# A nanobody on the Glu14 helix of a peptidoglycan binding-like domain

The most distinctive residue of this site is a glutamate: an acidic side chain on a target helix, with a lysine and a valine close by. The target is a peptidoglycan binding-like domain-containing protein from Streptomyces, and the binder is a nanobody. Structures and outcomes alike are computed here, not measured.

Target sequence: MASFNLRSPHAIQEALKVLGFDPGPSDGIVGPKTRNAVKAYQGSKNLTADGIVGPITRKALAEDLRALGHDVTE

Starting nanobody: QVQLQESGGGLVQAGGSLRLSCVASGRTEGLITIVWFRQAPGKERKFVAAIASTNAIYAESVKGRFTISRDNAKNTVHLQMNSLKPEDTAVYYCHSYDLDRGRSYWGKGTQVTVSS

Modelled complex:
């Protein structure tokens, strides 16, 4: 079990990896691989796939990670 | 060393069912979440479902048709696929990310072909 602060780009990258997406390095830098991984995640949730972790995407990530047993702050 | 191995793929007609298995071996203690992805020819890998302990999440395209489950006694995760459609045709991979080691593990995949 891990704890995720979904305001942190590093934590978003780790969360995406837990869910099996490839954001590239978990370095806190939002580059093309991270944006593409966010788009892929958004597609899997039937969200607008804009590559941006806004409130809707952050909520979806939080719900998924909590369902999988992780502690999450939004 | 961690190894993931998928099985249970095959050819099935639309409307049919298949049950996939993902067996984990080696140092598996850090493999908390097991994820199924699928990849159709010429397309990117797409998320299907994930399970940790007994809690599961699903891609919208498979909700109500697929069920992921875990048998901890056998270090095995299953994907029960019902009401199969031709668009479910793909190689199915299991995956786990070890948060402590910072490392992803992928199986070699199992082919599922759904004919109309």
């Amino acid at each position: 079990m891990a704890s995720f602060n979904l305001r942190s780009p590093h934590a978003i990258q780790e969360a995406l990896k837990v869910l099996g997406f490839d954001p590239g390095p978990s370095d806190g830098i939002v580059g093309p691989k991270t944006r593409n991984a966010v788009k892929a995640y958004q597609g899997s949730k039937n969200l607008t796939a804009d590559g941006i972790v806004g409130p809707i995407t952050r909520k979806a990530l939080a719900e998924d990670l909590r369902a999988l047993g992780h502690d999450v702050t939004e | 060393q961690v190894q993931l191995q998928e099985s249970g793929g095959g050819l099935v007609q639309a409307g049919g069912s298949l049950r996939l298995s993902c067996v984990a071996s080696g140092r598996t203690e850090g493999l908390i979440t097991i994820v199924w992805f699928r990849q159709a020819p010429g397309k990117e890998r797409k998320f299907v479902a994930a399970i940790a302990s007994t809690n599961a999440i699903y891609a919208e395209s498979v909700k109500g048709r697929f069920t992921i489950s875990r048998d901890n006694a056998k270090n095995t995760v299953h994907l029960q696929m019902n009401s199969l459609k031709p668009e479910d045709t793909a190689v199915y991979y299991c995956h786990s990310y070890d948060l402590d080691r910072g490392r992803s593990y992928w199986g070699k995949g199992t082919q599922v072909t759904v004919s109309s």

Numbering runs sequentially along each chain, so it is not a standard antibody scheme. The glutamate is the target's Glu14. In the starting model, Tyr97 in the nanobody's CDR3 hydrogen-bonds to it and also contacts the target's Lys17 and Val18. Nearby, Leu99 rests against the target's Phe4, Glu14 and Val18. From CDR1, Thr33 meets Val18 and Val35 meets Leu19. CDR2 covers a second helix, where Ala52 and Ile57 touch Leu68, Ile57 also touches Asp64, and Asn55 hydrogen-bonds to the backbone of Ala67.

## CDR2 beside Ala67 and Leu68

The first mutant has arginine in place of Asn55 and glutamate in place of Asp100. Asn55 contacts the target's Ala67 and hydrogen-bonds to its backbone; Asp100, in CDR3, has no steady target contact. The pair is predicted to stabilize the complex, and this mutant becomes the current lead. Arg55 keeps the Ala67 contacts and adds a hydrogen bond to the backbone of Arg66, probably because its side chain is longer. Glu100 still touches nothing steadily, so its share is unknown.

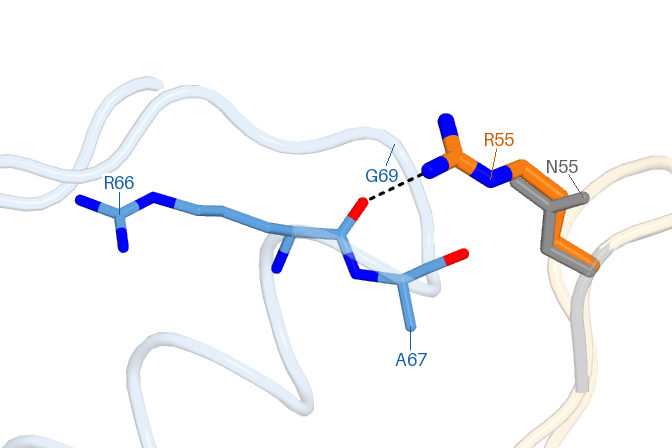
Arginine in place of Asn55 near the target's Arg66, Ala67 and Gly69, with the old side chain gray, the new one orange and the target's residues blue. Throughout, dashed lines are the polar contacts of just the one model drawn; a bond that most other predictions lack is treated as absent in the text.

The next mutant puts aspartate in place of Ala52, which contacts Leu68, and histidine in place of Tyr58, which only grazes the target's Lys45. It is a poorer predicted binder, and the lead stays. The nanobody shifts to a different pose in which Asp52 makes only a marginal contact with the target's His10 and His58 has no steady partner. A charged group probably suits the greasy surface of Leu68 badly, though the two substitutions are not separated.

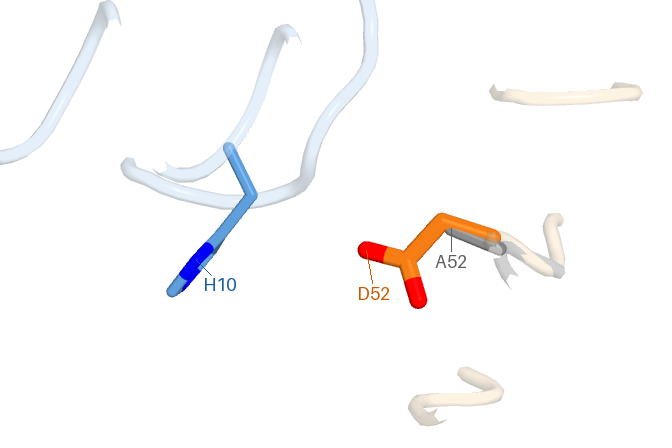
Aspartate in place of Ala52, with the old binder laid onto the new pose and the target's His10 drawn.

## CDR3 over Glu14 and Val18

Here isoleucine stands in place of Tyr97 and valine in place of Leu99. The tyrosine supplies the Glu14 hydrogen bond and contacts with Lys17 and Val18; the leucine touches Phe4, Glu14 and Val18. The mutant is much less likely to bind, by the model, and is set aside. No trustworthy placement emerges, so there are no new contacts to read. One likely factor is that isoleucine has no polar group to offer Glu14.

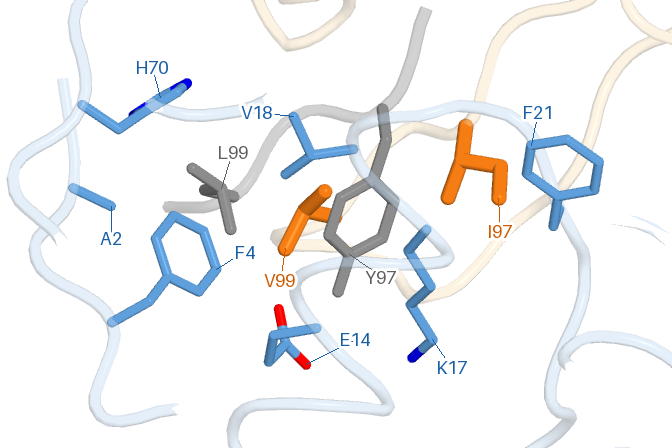
Isoleucine in place of Tyr97 and valine in place of Leu99, with the target's Ala2, Phe4, Glu14, Lys17, Val18, Phe21 and His70.

## CDR2 from Ala67 across to Ser44

Serine now takes the place of Arg55, which contacts Ala67 and hydrogen-bonds to the backbones of Arg66 and Ala67. The predicted effect is negative, and the lead keeps its arginine. Ser55 retains only the hydrogen bond to the Ala67 backbone, and Thr33 loses its contact with Val18. The shorter side chain presumably cannot cover as much of the target.

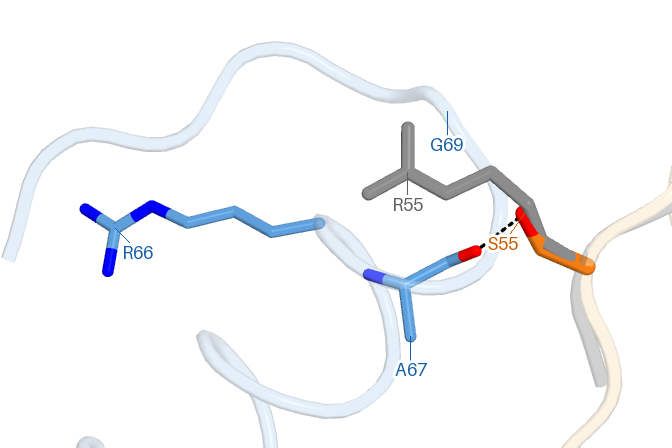
Serine in place of Arg55, with the target's Arg66, Ala67 and Gly69.

Deeper in CDR2, one mutant carries phenylalanine in place of Ile51, which just brushes Leu68, and histidine in place of Ile57, which lies against Asp64 and Leu68. Together they are predicted to destabilize the complex severely, and neither is kept. The model cannot place this interface with confidence. Both substitutions put a ring where a compact aliphatic side chain sits, which may be hard to accommodate; which one does more harm is not resolved.

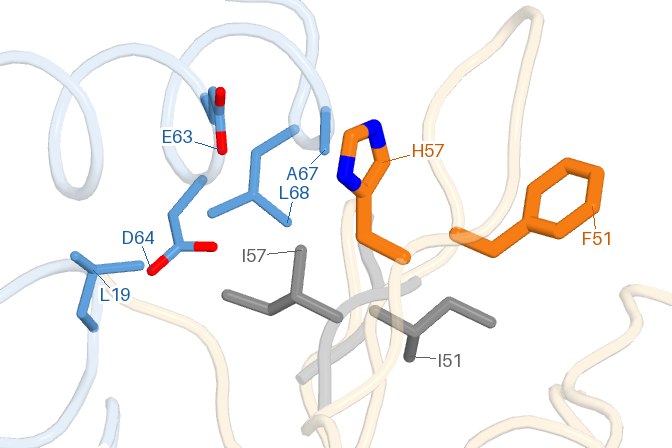
Phenylalanine in place of Ile51 and histidine in place of Ile57, with the target's Leu19, Glu63, Asp64, Ala67 and Leu68.

At the far end of CDR2, histidine goes in place of Ala59, whose small side chain makes only slight contact with the target's Ser44. This mutant is a better predicted binder and becomes the current lead. His59 now sits firmly against Ser44, probably because it is larger and can reach it. There is a cost nearby: Phe47 loses its contact with Ser44, while Glu60 loses a backbone-to-backbone hydrogen bond with Ser44 and its contact with Lys45.

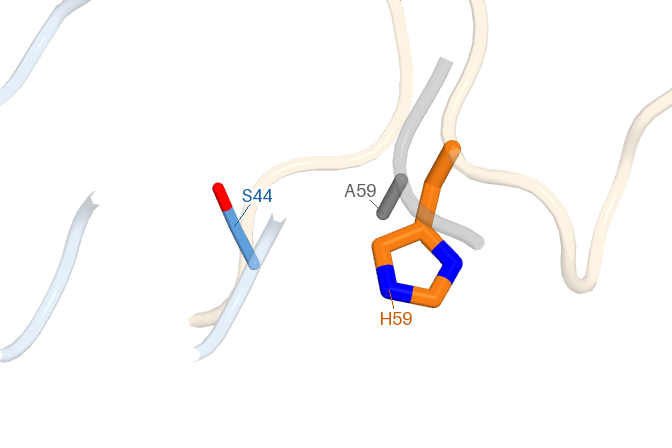
Histidine in place of Ala59, with the target's Ser44.

## Between Leu19 and Leu68

The next mutant has isoleucine in place of both Val35, which contacts Leu19, and Leu99, which touches Phe4, Glu14 and Val18. By the model it is far less likely to bind, so the lead is unchanged. Ile35 still meets Leu19, but Ile99 keeps only Val18. The lost contacts with Phe4 and Glu14 may contribute, but the pair leaves the blame open.

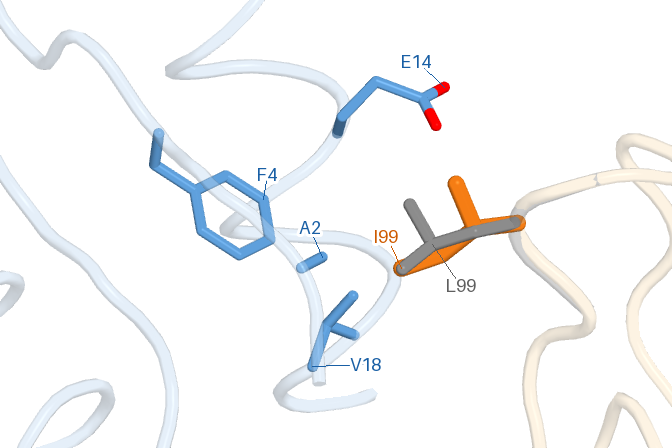
Isoleucine in place of Leu99, with the target's Ala2, Phe4, Glu14 and Val18.

Back in CDR2, threonine replaces Ala50, which contacts Leu68, and alanine replaces Arg55, which in the current lead lies against Ala67 and Leu68. The predicted effect is strongly negative, and both substitutions are dropped. With no reliable pose, the contacts cannot say why. Threonine's extra bulk at position 50 is one plausible problem.

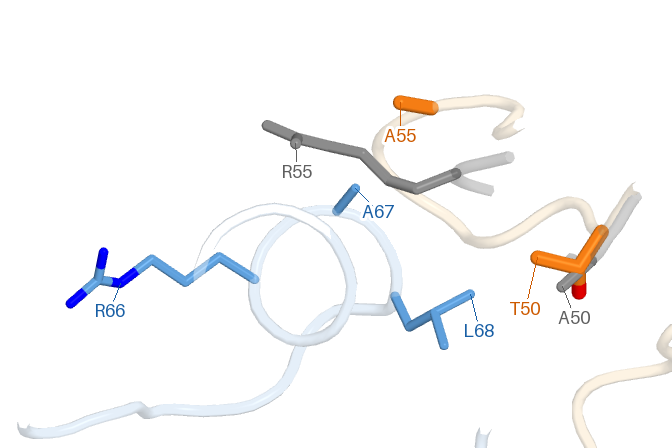
Threonine in place of Ala50 and alanine in place of Arg55, with the target's Arg66, Ala67 and Leu68.

Another mutant pairs leucine in place of Thr33, a neighbor of Val18, with arginine in place of Tyr97, the partner of Glu14, Lys17 and Val18. This is a far poorer predicted binder, and the lead stands. Its docking is too uncertain to interpret. Arginine's positive charge could attract Glu14, but Lys17 is positive too, and the aromatic ring is gone.

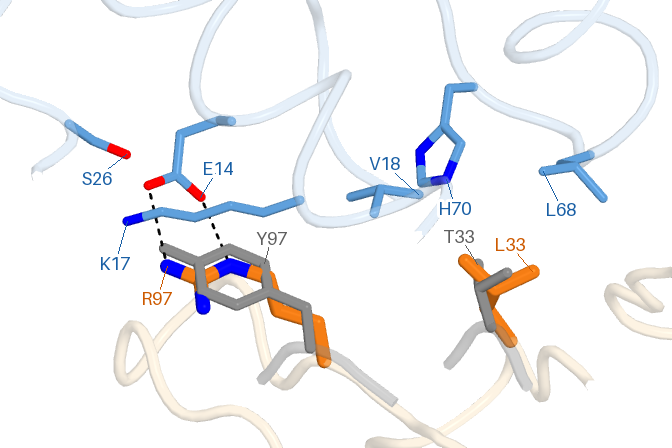
Leucine in place of Thr33 and arginine in place of Tyr97, with the target's Glu14, Lys17, Val18, Ser26, Leu68 and His70.

Two tyrosines come next, one in place of Ile57, which touches Asp64 and Leu68, the other in place of His59, which touches Ser44. The complex is predicted to be greatly destabilized, and the current lead is retained. The model offers no dependable arrangement for either side chain. Excess bulk is a reasonable suspicion, though not one that can be assigned to a single position.

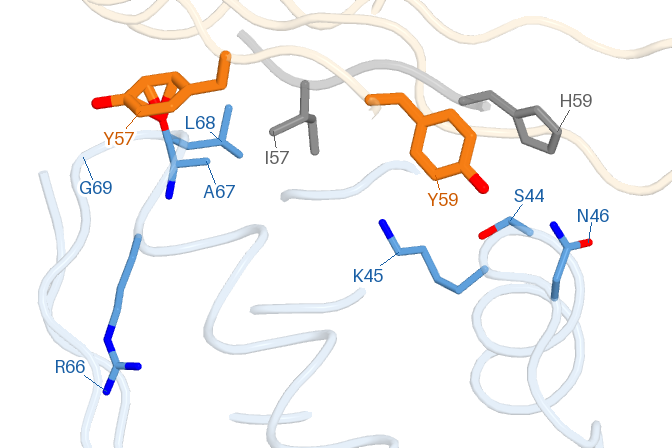
Tyrosines in place of Ile57 and His59, with the target's Ser44, Lys45, Asn46, Arg66, Ala67, Leu68 and Gly69.

Leucine in place of Arg55, which contacts Ala67 and Leu68, is then combined with isoleucine in place of Leu99, which contacts Phe4, Glu14 and Val18. The predicted effect is essentially neutral, and the lead is not replaced. Leu55 keeps Leu68 alone, and Ile99 keeps Val18 alone. The contacts shrink without a matching predicted loss, which they do not explain. Since Ile99 is tolerated here, Ile35 becomes the stronger suspect in the earlier double-isoleucine mutant.

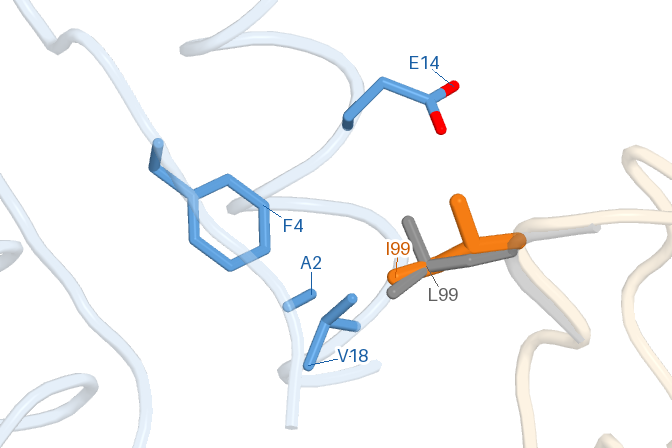
Isoleucine in place of Leu99, with the target's Ala2, Phe4, Glu14 and Val18.

## The Leu68 edge and the Glu14 pocket

Glycine now goes in place of Ala52, which contacts Leu68, and asparagine in place of Arg55, which contacts Ala67 and Leu68. Asparagine is also the starting residue at position 55. The mutant is more likely to bind, by the model, and becomes the current lead. Gly52 only skims Leu68, while Asn55 forms a backbone-to-backbone hydrogen bond with Ala67. Less bulk may let the loop sit better, but the pair shares the credit.

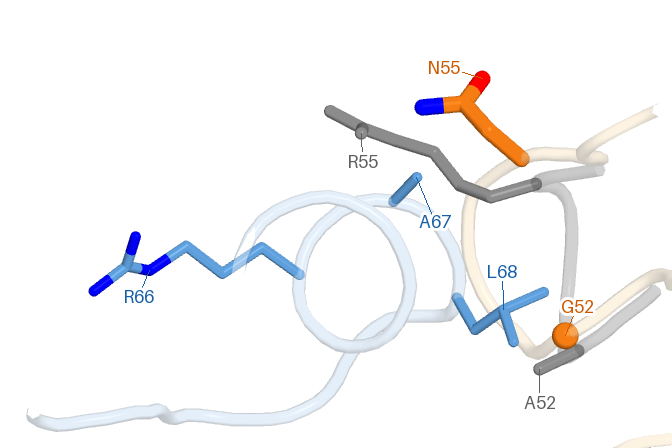
Glycine in place of Ala52 and asparagine in place of Arg55, with the target's Arg66, Ala67 and Leu68.

A single substitution follows: glutamate in place of Tyr97, which hydrogen-bonds to Glu14 and contacts Glu14, Lys17 and Val18. The mutant is a much poorer predicted binder and is not carried forward. Glu97 keeps Lys17 and Val18 but loses Glu14, most likely because two negative charges repel. New hydrogen bonds from Thr33 to His70 and from His95 to the Lys17 backbone do not make up for this in the prediction.

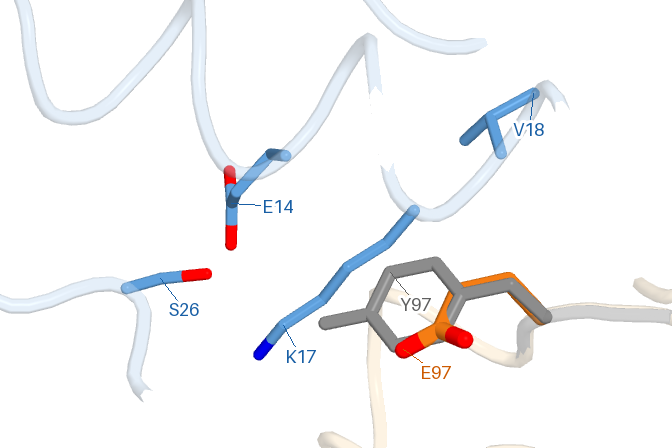
Glutamate in place of Tyr97, with the target's Glu14, Lys17, Val18 and Ser26.

In CDR2, serine replaces Gly52, which barely reaches Leu68, and aspartate replaces Ser53, whose backbone hydrogen-bonds to the Leu68 backbone. Together they are predicted to destabilize the complex, so the lead remains. Ser52 gains contact with Leu68, but Asp53 has no steady target contact. Losing that backbone hydrogen bond probably outweighs the gain.

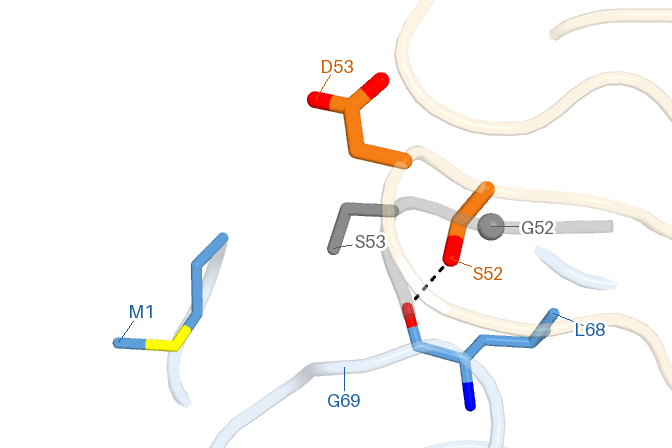
Serine in place of Gly52 and aspartate in place of Ser53, with the target's Met1, Leu68 and Gly69.

Phenylalanine in place of Tyr97 removes little more than the hydroxyl group from the side chain that bonds to Glu14 and touches Lys17 and Val18. It is less likely to bind, by the model, and the tyrosine stays. Phe97 still contacts all three target residues, and Thr33 gains Leu68, but the hydrogen bond to Glu14 is gone. That loss is the likeliest reason.

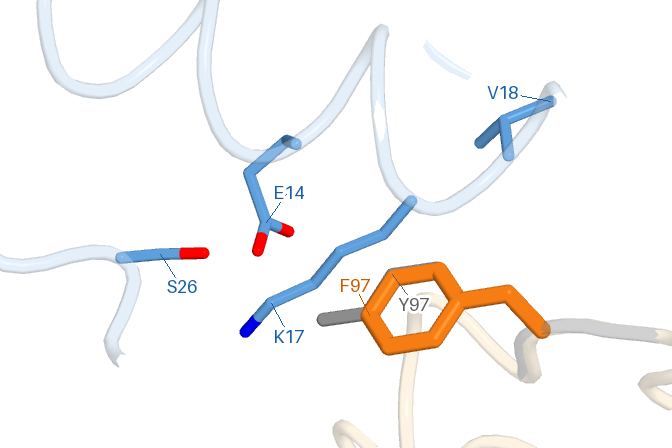
Phenylalanine in place of Tyr97, with the target's Glu14, Lys17, Val18 and Ser26.

The following mutant has leucine in place of Val35, the Leu19 contact, and valine in place of Tyr97, which serves Glu14, Lys17 and Val18. A large loss of stability is predicted, and the lead is kept. The modelled pose is too doubtful to give contacts. Valine has neither the ring nor the hydroxyl of tyrosine, which probably matters, while the part played by Leu35 stays open.

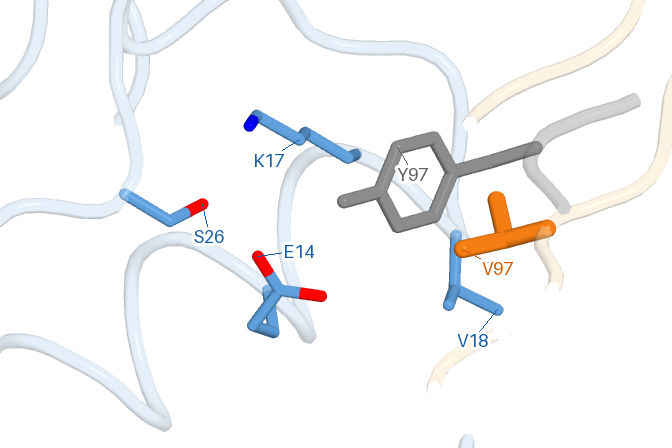
Valine in place of Tyr97, with the target's Glu14, Lys17, Val18 and Ser26.

## Small residues facing Leu68

Alanine in place of Gly52 tests that position alone, where glycine makes only faint contact with Leu68. The predicted effect is negative, and glycine stays. Ala52 does contact Leu68, Asn55 gains Leu68 as well, and His59 gains a hydrogen bond to the Ser44 backbone; Leu99, however, loses Phe4. The added contacts do not explain the poorer prediction, although even one extra methyl group may disturb the fit.

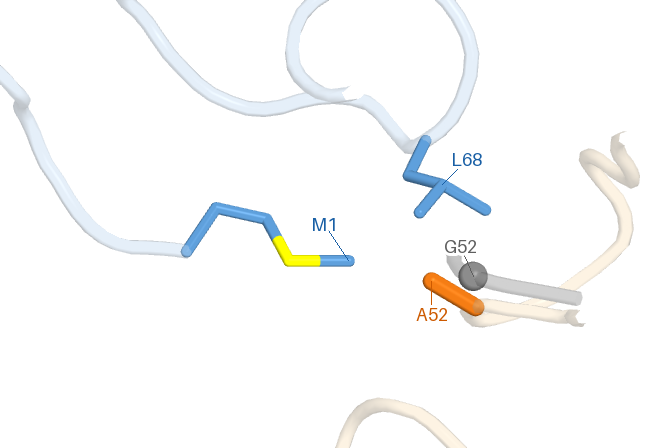
Alanine in place of Gly52, with the target's Met1 and Leu68.

The last mutant combines valine in place of Ala50, which contacts Leu68, with alanine in place of Gly52, which scarcely meets it. It is a far poorer predicted binder, and the lead is unchanged. No settled pose supports a contact analysis. Because Ala52 alone costs less, Val50 probably adds to the damage, perhaps through its bulk.

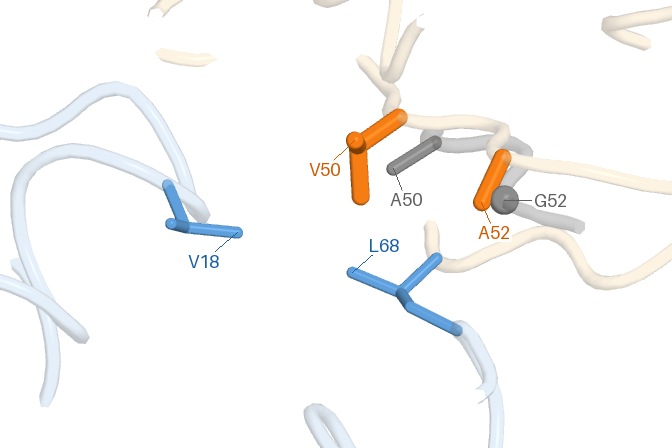
Valine in place of Ala50 and alanine in place of Gly52, with the target's Val18 and Leu68.

The best design overall is therefore the mutant that brought in Gly52 and Asn55. It differs from the start at Gly52, His59 and Glu100, and is predicted to bind far better.

Final nanobody: QVQLQESGGGLVQAGGSLRLSCVASGRTEGLITIVWFRQAPGKERKFVAAIGSTNAIYHESVKGRFTISRDNAKNTVHLQMNSLKPEDTAVYYCHSYDLERGRSYWGKGTQVTVSS

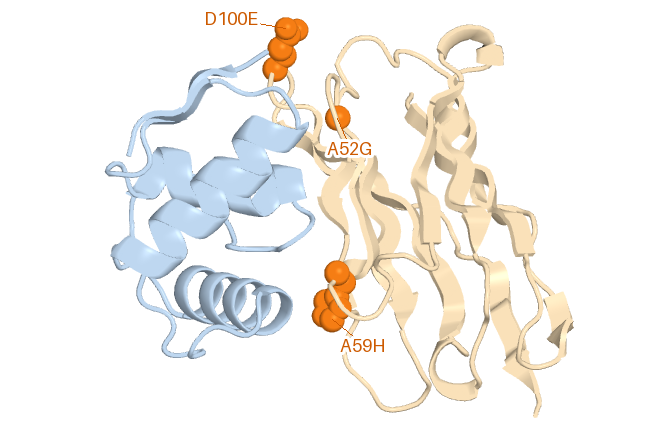
The whole final complex, with the target pale blue, the binder pale orange and the side chains that differ from the start as orange spheres.

## What this target wants from a binder

The predictions favor a tyrosine facing Glu14. At position 97, phenylalanine alone is worse and glutamate alone far worse, which points to both the hydroxyl and the absence of negative charge. Isoleucine, valine and arginine also fare badly there, though always alongside another substitution.

Around Val18 and Leu19, compact hydrophobic side chains look suitable. Leu99 can apparently become isoleucine in one pairing without a predicted cost. Val35 is best left alone, since both mutants that enlarge it do much worse, although neither tests it by itself.

Against Leu68, small residues are favored. Glycine at position 52 beats alanine in a direct test, and larger residues at position 50 appear only in mutants that fare far worse. Ile57 is a sensible aliphatic choice beside Asp64 and Leu68; the ring-bearing replacements both fail by the model, but always in pairs. The backbone hydrogen bonds of Ser53 and Asn55 to Leu68 and Ala67 also seem worth preserving.

Position 55 depends on its surroundings: arginine beats serine in one lead, yet asparagine returns successfully alongside Gly52. At the edge, His59 is favored for reaching Ser44. Glu100 touches nothing steadily and was never tested alone, so it offers no clear lesson. The main things to avoid are negative charge facing Glu14 and added bulk facing Leu68.